# Editing a minibinder against an Aarsd1-like protein

The target is the alanyl-tRNA editing protein Aarsd1-like, from Perciformes.

Target sequence: MAVVITQNFKNDPQRGNFFSLHKKEGDNEFMNIIANELTTEGTLVFLTVGEEKGPGLFLLAGPSERVAEMGPRVLEMLQGKGAGKNGRFQGKANSLARRGEVEALLEQQCKREE

Starting binder sequence: MYNILLNLRVGGDVSTSLAILEEVKDIVIDKGLAVDVEIDIEIDPVSNRPSAMMFAKVESEDDAEEVIDKYDEIIEEVREKIPILEHEGNYSPN

Predicted structure:
């Protein structure tokens, strides 16, 4: 359940400003619920749904400036299609094979002050 | 360039959502607003809940806003006839 997942993240004393989660099963409604719960504190959230090396859905949400900067990069790396504004960028990934690389890039960006 | 994403789920069969997005696609292509228009269905294999999505590209923010405005108009007409369970229209720079 999305509420349990978000509460576990919020209660982690070692949490950073970046959260990601991958599930084989889900849809845009599930990802929207998680994103809404976590982004209220400025967390950058990257969620994916689908087979690990196949097509799927993704959501990038968080501070508007960060999402606008990173959204096109995520889209390119996942060979996908999508759009977003106001701190939410969502779409379809042609392949989730590079999901781990996207997570690493986003986590590193959250460590920078910019 | 701007990317467009329209997302739609209505009551009933997914074919209804597809038909609505096909109408939007025809309008935006006929008006010369959008290129690279693709409509797809995303179905969670376990839940089997389909959602129709339209992806497109437009040259300017004004064109993107016109596409969103047209989508919103169609959604309001559809809402009079069938339940809208989820809908969203967004654009962003490429």
């Amino acid at each position: 359940m999305a509420v349990v997942i978000t509460q576990n993240f919020k209660n982690d004393p070692q949490r950073g400003n970046f959260f990601s989660l991958h599930k084989k099963e889900g849809d845009n409604e599930f990802m929207n619920i998680i994103a809404n719960e976590l982004t209220t504190e400025g967390t950058l959230v990257f969620l994916t749904v689908g087979e690990e090396k196949g097509p799927g859905l993704f959501l990038l949400a968080g501070p508007s400036e960060r999402v606008a900067e990173m959204g096109p990069r995520v889209l390119e790396m996942l060979q996908g299609k999508g759009a977003g504004k106001n701190g939410r960028f969502q779409g379809k990934a042609n392949s989730l094979a590079r999901r781990g690389e996207v997570e690493a890039l986003l986590e590193q960006q959250c460590k920078r002050e910019e | 360039m701007y990317n467009i994403l329209l997302n739609l789920r209505v009551g009933g069969d997914v074919s209804t959502s597809l038909a609505i997005l096909e109408e939007v696609k025809d309008i935006v292509i006929d008006k010369g607003l959008a290129v690279d228009v693709e409509i797809d269905i995303e179905i969670d294999p376990v839940s089997n809940r389909p959602s129709a999505m339209m992806f497109a590209k437009v040259e300017s923010e004004d064109d993107a806003e016109e596409v969103i405005d047209k989508y919103d108009e169609i959604i309001e007409e559809v809402r009079e006839k069938i339940p809208i369970l989820e809908h969203e229209g967004n654009y962003s720079p490429n």

Every structure here is a prediction, and every verdict on binding is computed from those structures rather than measured.

## Strand 3 and its neighbors

What does R49Q do to the starting design, our first baseline? R49, on the binder's strand 3, forms a salt bridge with target E29. The edit is predicted to be harmless. Q49 finds no lasting partner, while binder P45 settles against target V49 and L57, and binder V46 leaves target E25. The salt bridge appears dispensable, though the mutant offers no gain and the baseline stays.

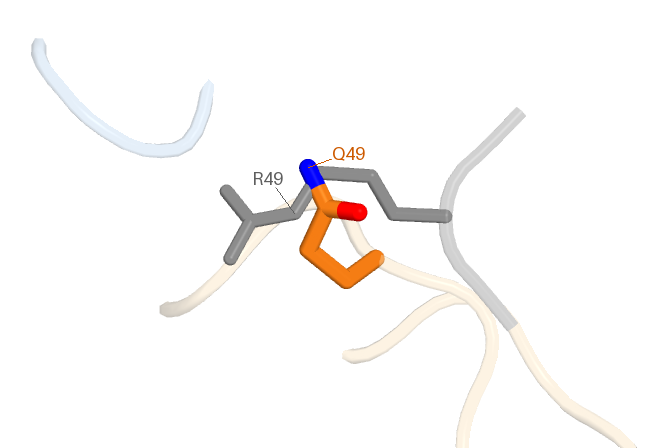
R49Q with the old binder laid onto the new pose, the old side chain gray and the new one orange; target residues, blue in these close-ups, are too distant to appear here. The close-ups each come from a single predicted structure, whose polar contacts are dashed; some don't hold up in repeat predictions, and the text doesn't count them.

What happens when N3S and F55M come together? N3, on strand 1, only grazes target L75, G82 and A83, whereas F55, on strand 3, rests against target K81, G82 and K92. The pair is predicted to impair binding. The mutant cannot be placed reliably on the target. Flexible methionine may be a poor substitute for a flat ring, but N3S could also contribute.

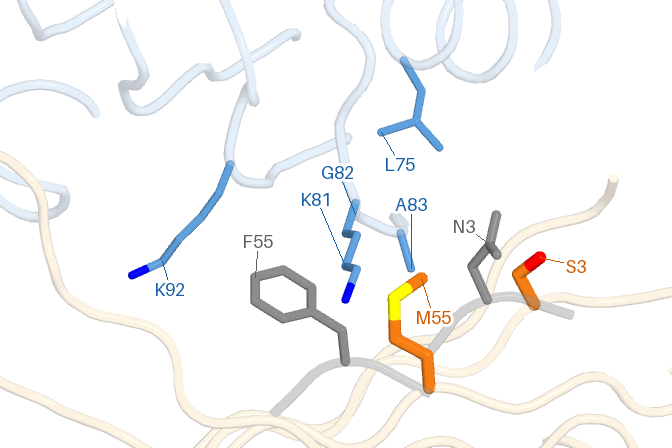
F55M and N3S, with target L75, K81, G82, A83 and K92.

How does the binder take D40Q with M53E? D40, on strand 2, lies against target K92 and pairs with its charge, and M53, on strand 3, covers target L57. This mutant is predicted to be harmful, and its position on the target becomes uncertain. It removes a salt bridge and puts a charge where a nonpolar side chain met leucine, so either edit could be responsible.

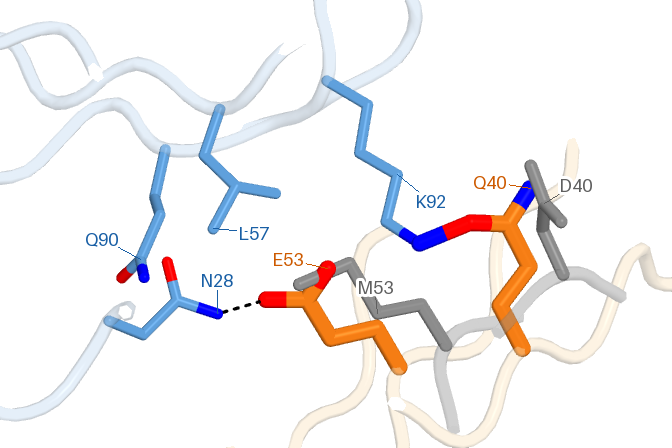
M53E and D40Q, with target N28, L57, Q90 and K92.

## Strand 4 and the face of the sheet

What follows from Y91M and S92N, both on strand 4? Y91 brushes target A83, G84 and K85, while S92 nestles against A83 and G84 and hydrogen-bonds to the G84 backbone. Together the edits are predicted to impair binding, and no dependable complex emerges. Asparagine may not fit where serine reaches the backbone, or the tyrosine ring may be missed.

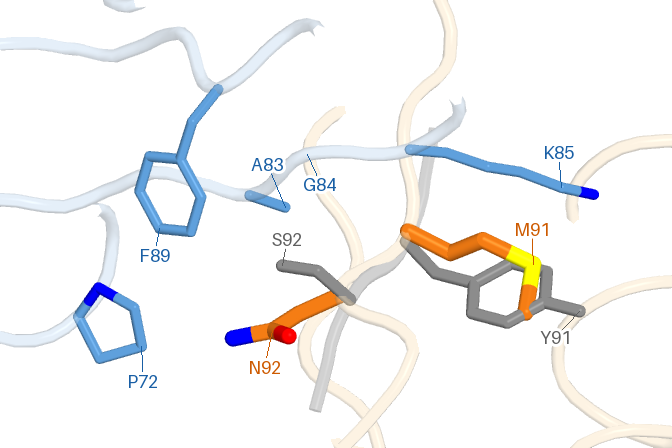
S92N and Y91M, with target P72, A83, G84, K85 and F89.

What does M53S do on its own? The methionine's partner is again target L57. The edit is predicted to be harmful, leaving the binding mode unresolved. Serine is short and polar, and the earlier glutamate was charged, so both results suggest that L57 needs a nonpolar side chain long enough to reach it.

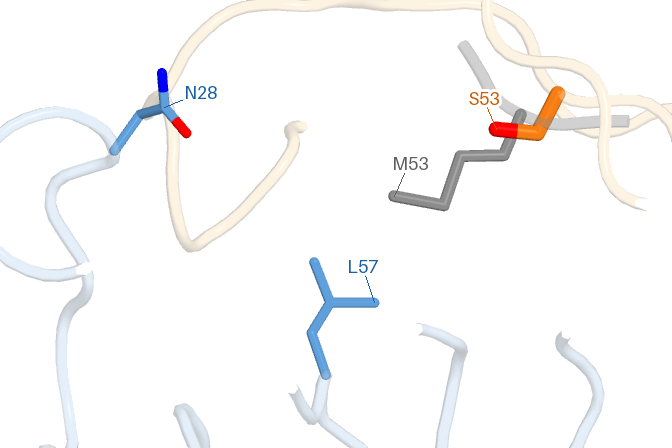
M53S, with target N28 and L57.

Do K57E and P83L make a difference? Neither binder residue, K57 on strand 3 or P83 in a loop, is in regular touch with the target. The mutant is predicted to impair binding, and the model cannot settle on a complex. The contacts do not explain this, although reversing a charge or freeing a proline-constrained loop could disturb the binder itself.

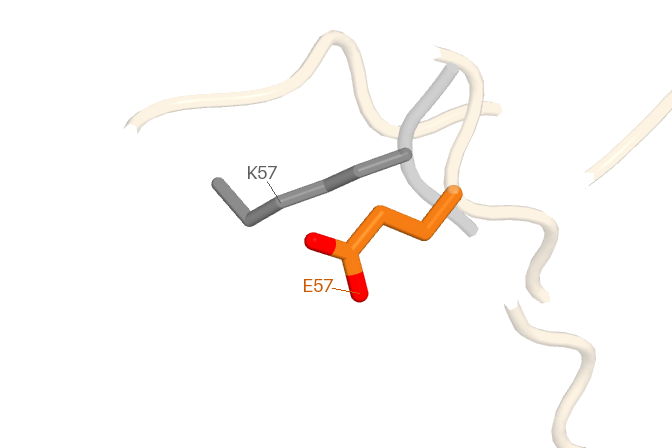
K57E, with the mutant laid onto the baseline's pose and no target residue near enough to draw.

What about V46N with S92V? V46, in the loop after strand 2, leans on target E25, and S92 holds the backbone of target G84. These edits are predicted to be harmful, with no trustworthy placement of the binder. Valine has no hydroxyl to offer at 92, and asparagine makes position 46 polar, but the two effects cannot be separated.

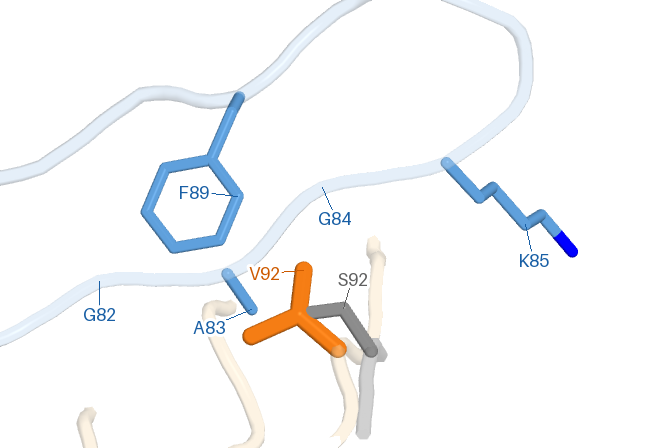
S92V, with the mutant laid onto the baseline's pose beside target G82, A83, G84, K85 and F89.

How does F55T fare alone? The phenylalanine spans target K81, G82 and K92. Threonine there is predicted to impair binding, and the docking becomes unreliable. Glycine leaves a flat surface and lysines have long nonpolar stems, which probably suit a broad aromatic ring. That reading also fits the earlier mutant containing F55M.

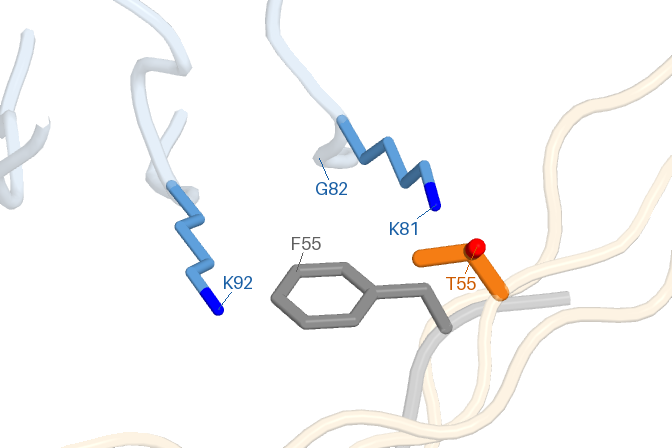
F55T, with target K81, G82 and K92.

## The end of strand 2

What does D44Q change? D44 lies against E25 and G26 in a target loop and hydrogen-bonds to the G26 backbone. The edit is predicted to improve binding greatly, and this mutant becomes the baseline.

Q44 now rests on target D27. Binder V46 moves from E25 to D27, adding a hydrogen bond through its own backbone, and binder N7 gains one to target Q90. Binder S92 loses its snug fit with A83 and G84 but keeps its hydrogen bond. The target's E25, D27 and E29 make this region acidic, so a neutral amide probably relieves repulsion and lets the binder's loop settle.

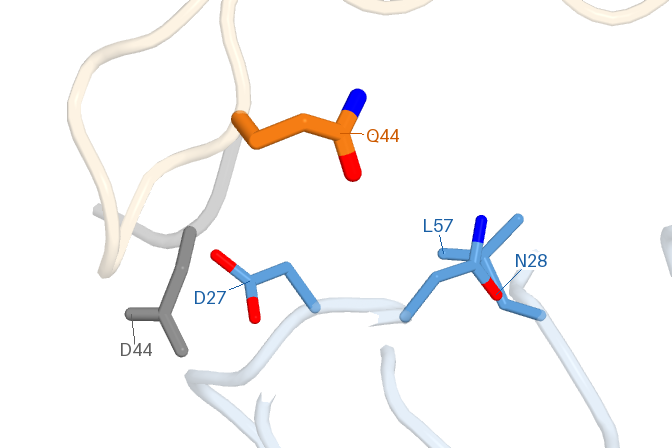
D44Q, with the old binder laid onto the new pose beside target D27, N28 and L57.

## The lysine and arginine patches

What is the effect of E88A? In the new baseline, binder E88 on strand 4 forms a salt bridge with target R88. The edit is predicted to be harmful. A88 holds nothing on the target, and binder V46 loses its hold on G26 and D27. New contacts, binder P45 with E25 and S92 with G84, apparently fail to compensate. The glutamate may help fix the alignment of the whole binder.

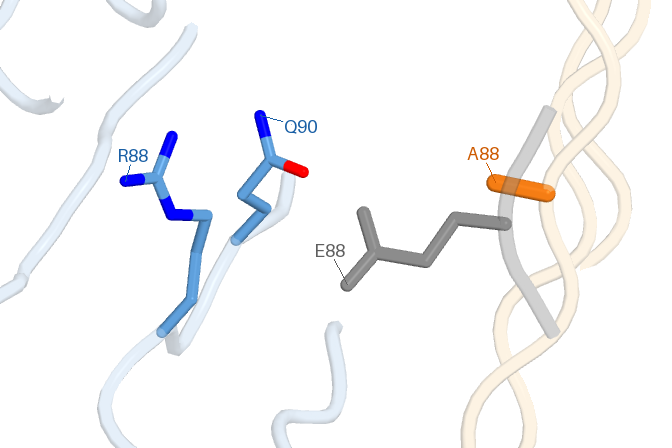
E88A, with target R88 and Q90.

How do I29L and E38D play out? Binder I29, in helix 1, has no persistent target partner, while E38, on strand 2, both lies along target K81 and forms a salt bridge with it. The combination is predicted to impair binding.

L29 stays out of the interface. D38 keeps the salt bridge but loses the close fit, Q44 slips from target D27 to G26, and the hydrogen bonds from N7 and V46 disappear. Glutamate's extra length may matter, although I29L could act through the fold.

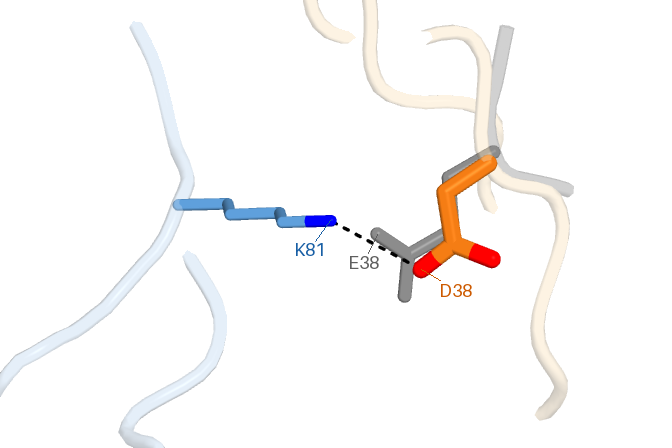
E38D, with target K81.

What comes of E38T with S92R? E38 is the partner of target K81, and S92 hydrogen-bonds to the backbone of target G84. The pair is predicted to be severely harmful, and no credible arrangement of the complex remains. Threonine gives up both charge and reach, while arginine brings bulk and positive charge to a lysine-rich surface. Either could account for the result.

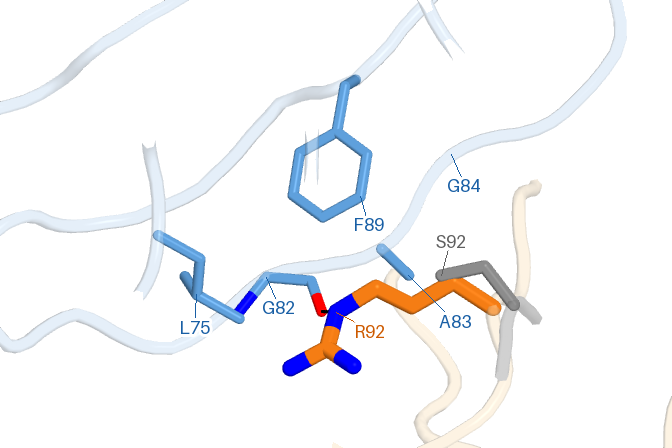
S92R, with target L75, G82, A83, G84 and F89.

What do E88D and N90E do to strand 4? Binder E88 pairs with target R88, and binder N90 sits against target K85. This mutant is predicted to impair binding.

D88 keeps the salt bridge and adds a hydrogen bond to target Q90, but E90 only skims the surface around K85. As with E88A, binder V46 loses G26 and D27, here returning to E25. A salt bridge at 88 thus seems insufficient: the shorter acid or the loose fit at 90 may shift the binder.

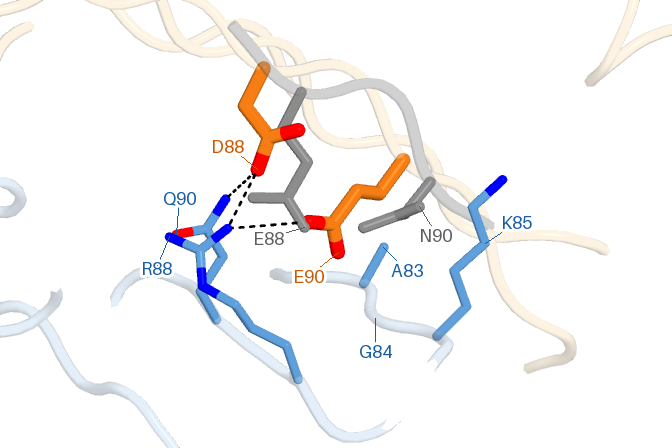
N90E and E88D, with target A83, G84, K85, R88 and Q90.

## Around the target's G82–K85 stretch

What happens with L5Y? L5, on strand 1, touches target A83 and Q90. The edit is predicted to be harmless, and the baseline is kept. Tyrosine retains both partners and reaches target G82, while binder M53 meets L57 and F55 meets G91. However, N7 loses its hydrogen bond to target Q90. There seems to be room for a ring, with gains and losses roughly cancelling.

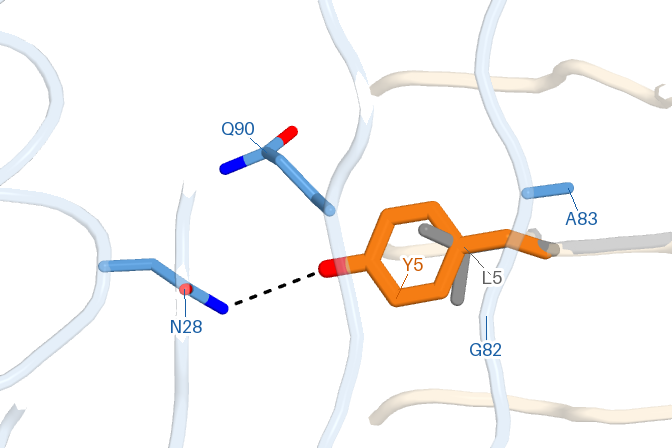
L5Y, with target N28, G82, A83 and Q90.

Where do D40L and N90H lead? D40 lies against target K92 in a salt bridge, and N90 touches target K85. The pair is predicted to be harmless but brings no advance, so it is not carried forward.

L40 still meets K92, as H90 does K85. Binder E38 also reaches K92, while the salt bridge from binder R9 to target E29 is lost. The charge at 40 looks replaceable in this setting, perhaps because leucine can lie along the lysine's stem.

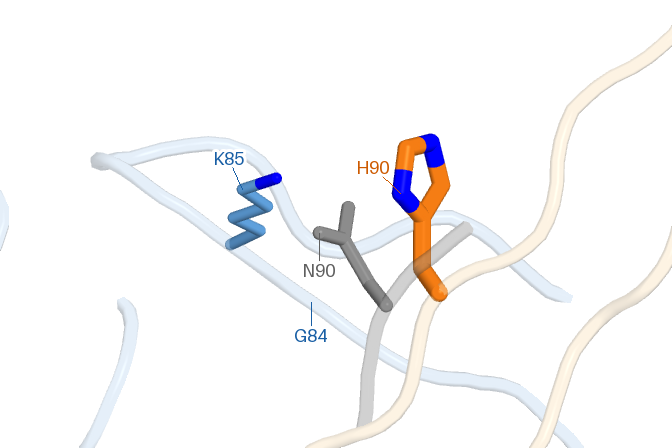
N90H, with target G84 and K85.

What does Y91D bring? In this baseline, Y91 hydrogen-bonds to target K85. The edit is predicted to impair binding sharply, and the binder no longer has a well-defined position. An acid near lysine might look attractive, but aspartate is much shorter than tyrosine and is a poor strand former. Together with the mutant containing Y91M, this suggests a role for the ring and its hydroxyl.

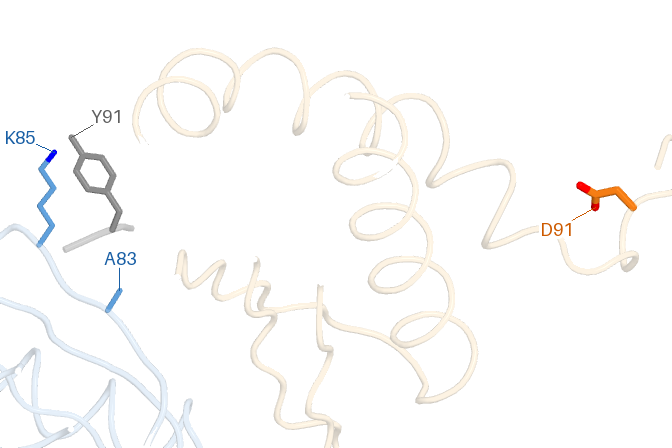
Y91D, with the mutant laid onto the baseline's pose beside target A83 and K85.

## Strands 3 and 4

How do S51L and N90M work together? S51, on strand 3, makes no consistent contact with the target, and N90 touches target K85. The edits are predicted to be very helpful, and both join D44Q in a new baseline.

L51 reaches target N28, and M90 stretches across target A83, G84, K85 and Q90. Binder Q44 gains a hydrogen bond to the N28 backbone, and P45 meets E25 and G26, while N7 loses its bond to Q90 and F55 leaves K92. The larger nonpolar side chains probably fill gaps at separate parts of the interface. Methionine covers surface that glutamate only skimmed and histidine mostly missed, but neither edit can be credited alone.

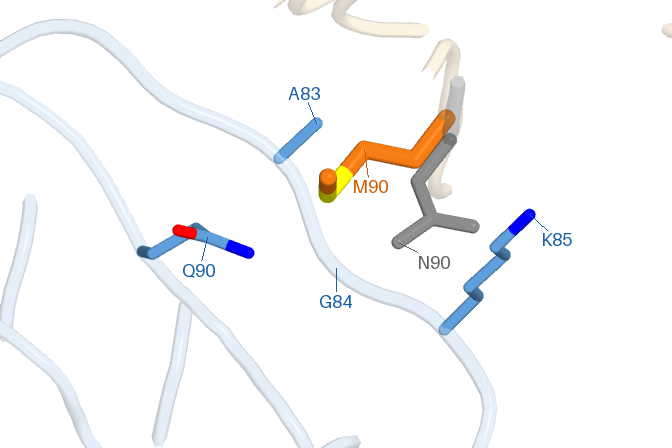
N90M, with target A83, G84, K85 and Q90.

What do R49L and K70A contribute? Neither R49 on strand 3 nor K70 in helix 2 has a stable target partner in this baseline. The mutant is predicted to be harmless, and the baseline stands. Both replacements also stay clear of the target, which probably explains the lack of change and agrees with R49Q.

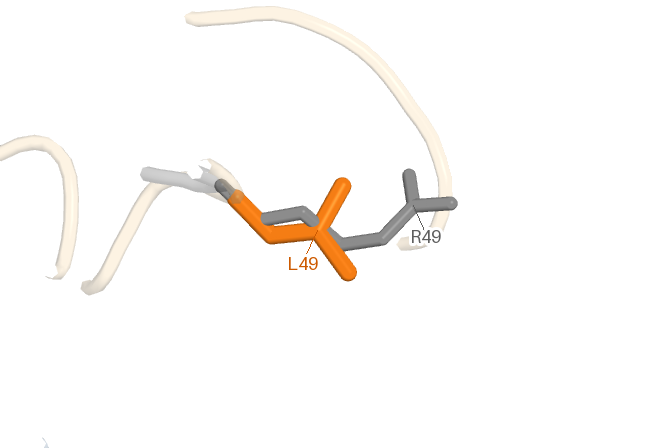
R49L, with no target residue near enough to draw.

## The complete interface

The best design carries D44Q, S51L and N90M. It is predicted to bind far better than the starting design, and its interface is modelled with confidence.

Final binder sequence: MYNILLNLRVGGDVSTSLAILEEVKDIVIDKGLAVDVEIDIEIQPVSNRPLAMMFAKVESEDDAEEVIDKYDEIIEEVREKIPILEHEGMYSPN

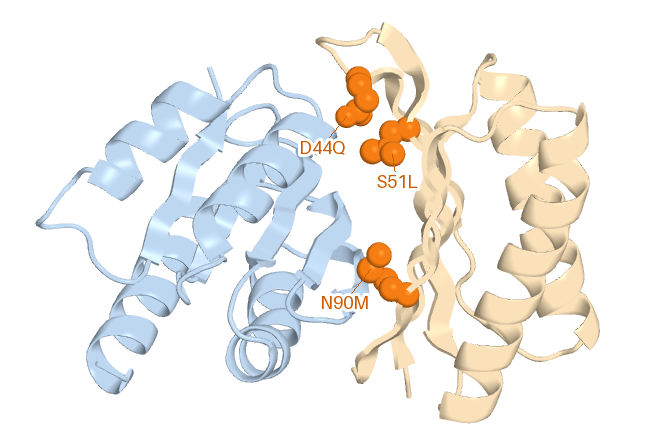
The whole final complex, with the target pale blue, the binder pale orange and the side chains changed by D44Q, S51L and N90M as orange spheres.

At the target's acidic E25–E29 region, the predictions favor neutral binder side chains. Glutamine at 44 outperforms aspartate, P45 lies against E25 and G26, V46 and S47 hydrogen-bond to D27, and leucine at 51 meets N28.

Across the sheet, they favor a long nonpolar residue at 53 for target L57 and an aromatic ring at 55 for K81 and G82. Glutamate at 38 suits target K81 in both charge and length. Binder D40 and E42 pair with K92, although leucine at 40 is tolerated alongside N90H.

On strand 4, the favored residues are glutamate at 88, methionine at 90, tyrosine at 91 and a small serine at 92. In the final model, E88 lies against target K85, G89 bonds to K85 through its backbone, M90 covers A83 to K85 and Q90, and S92 holds the G84 backbone. Support for L51, M90, E38 and S92 comes from paired edits and is less certain.

Positions 5 and 49 allow some variety. The predictions argue against an acid at 44 or 91, small polar residues at 53 or 55, and shortening the glutamates at 38 and 88.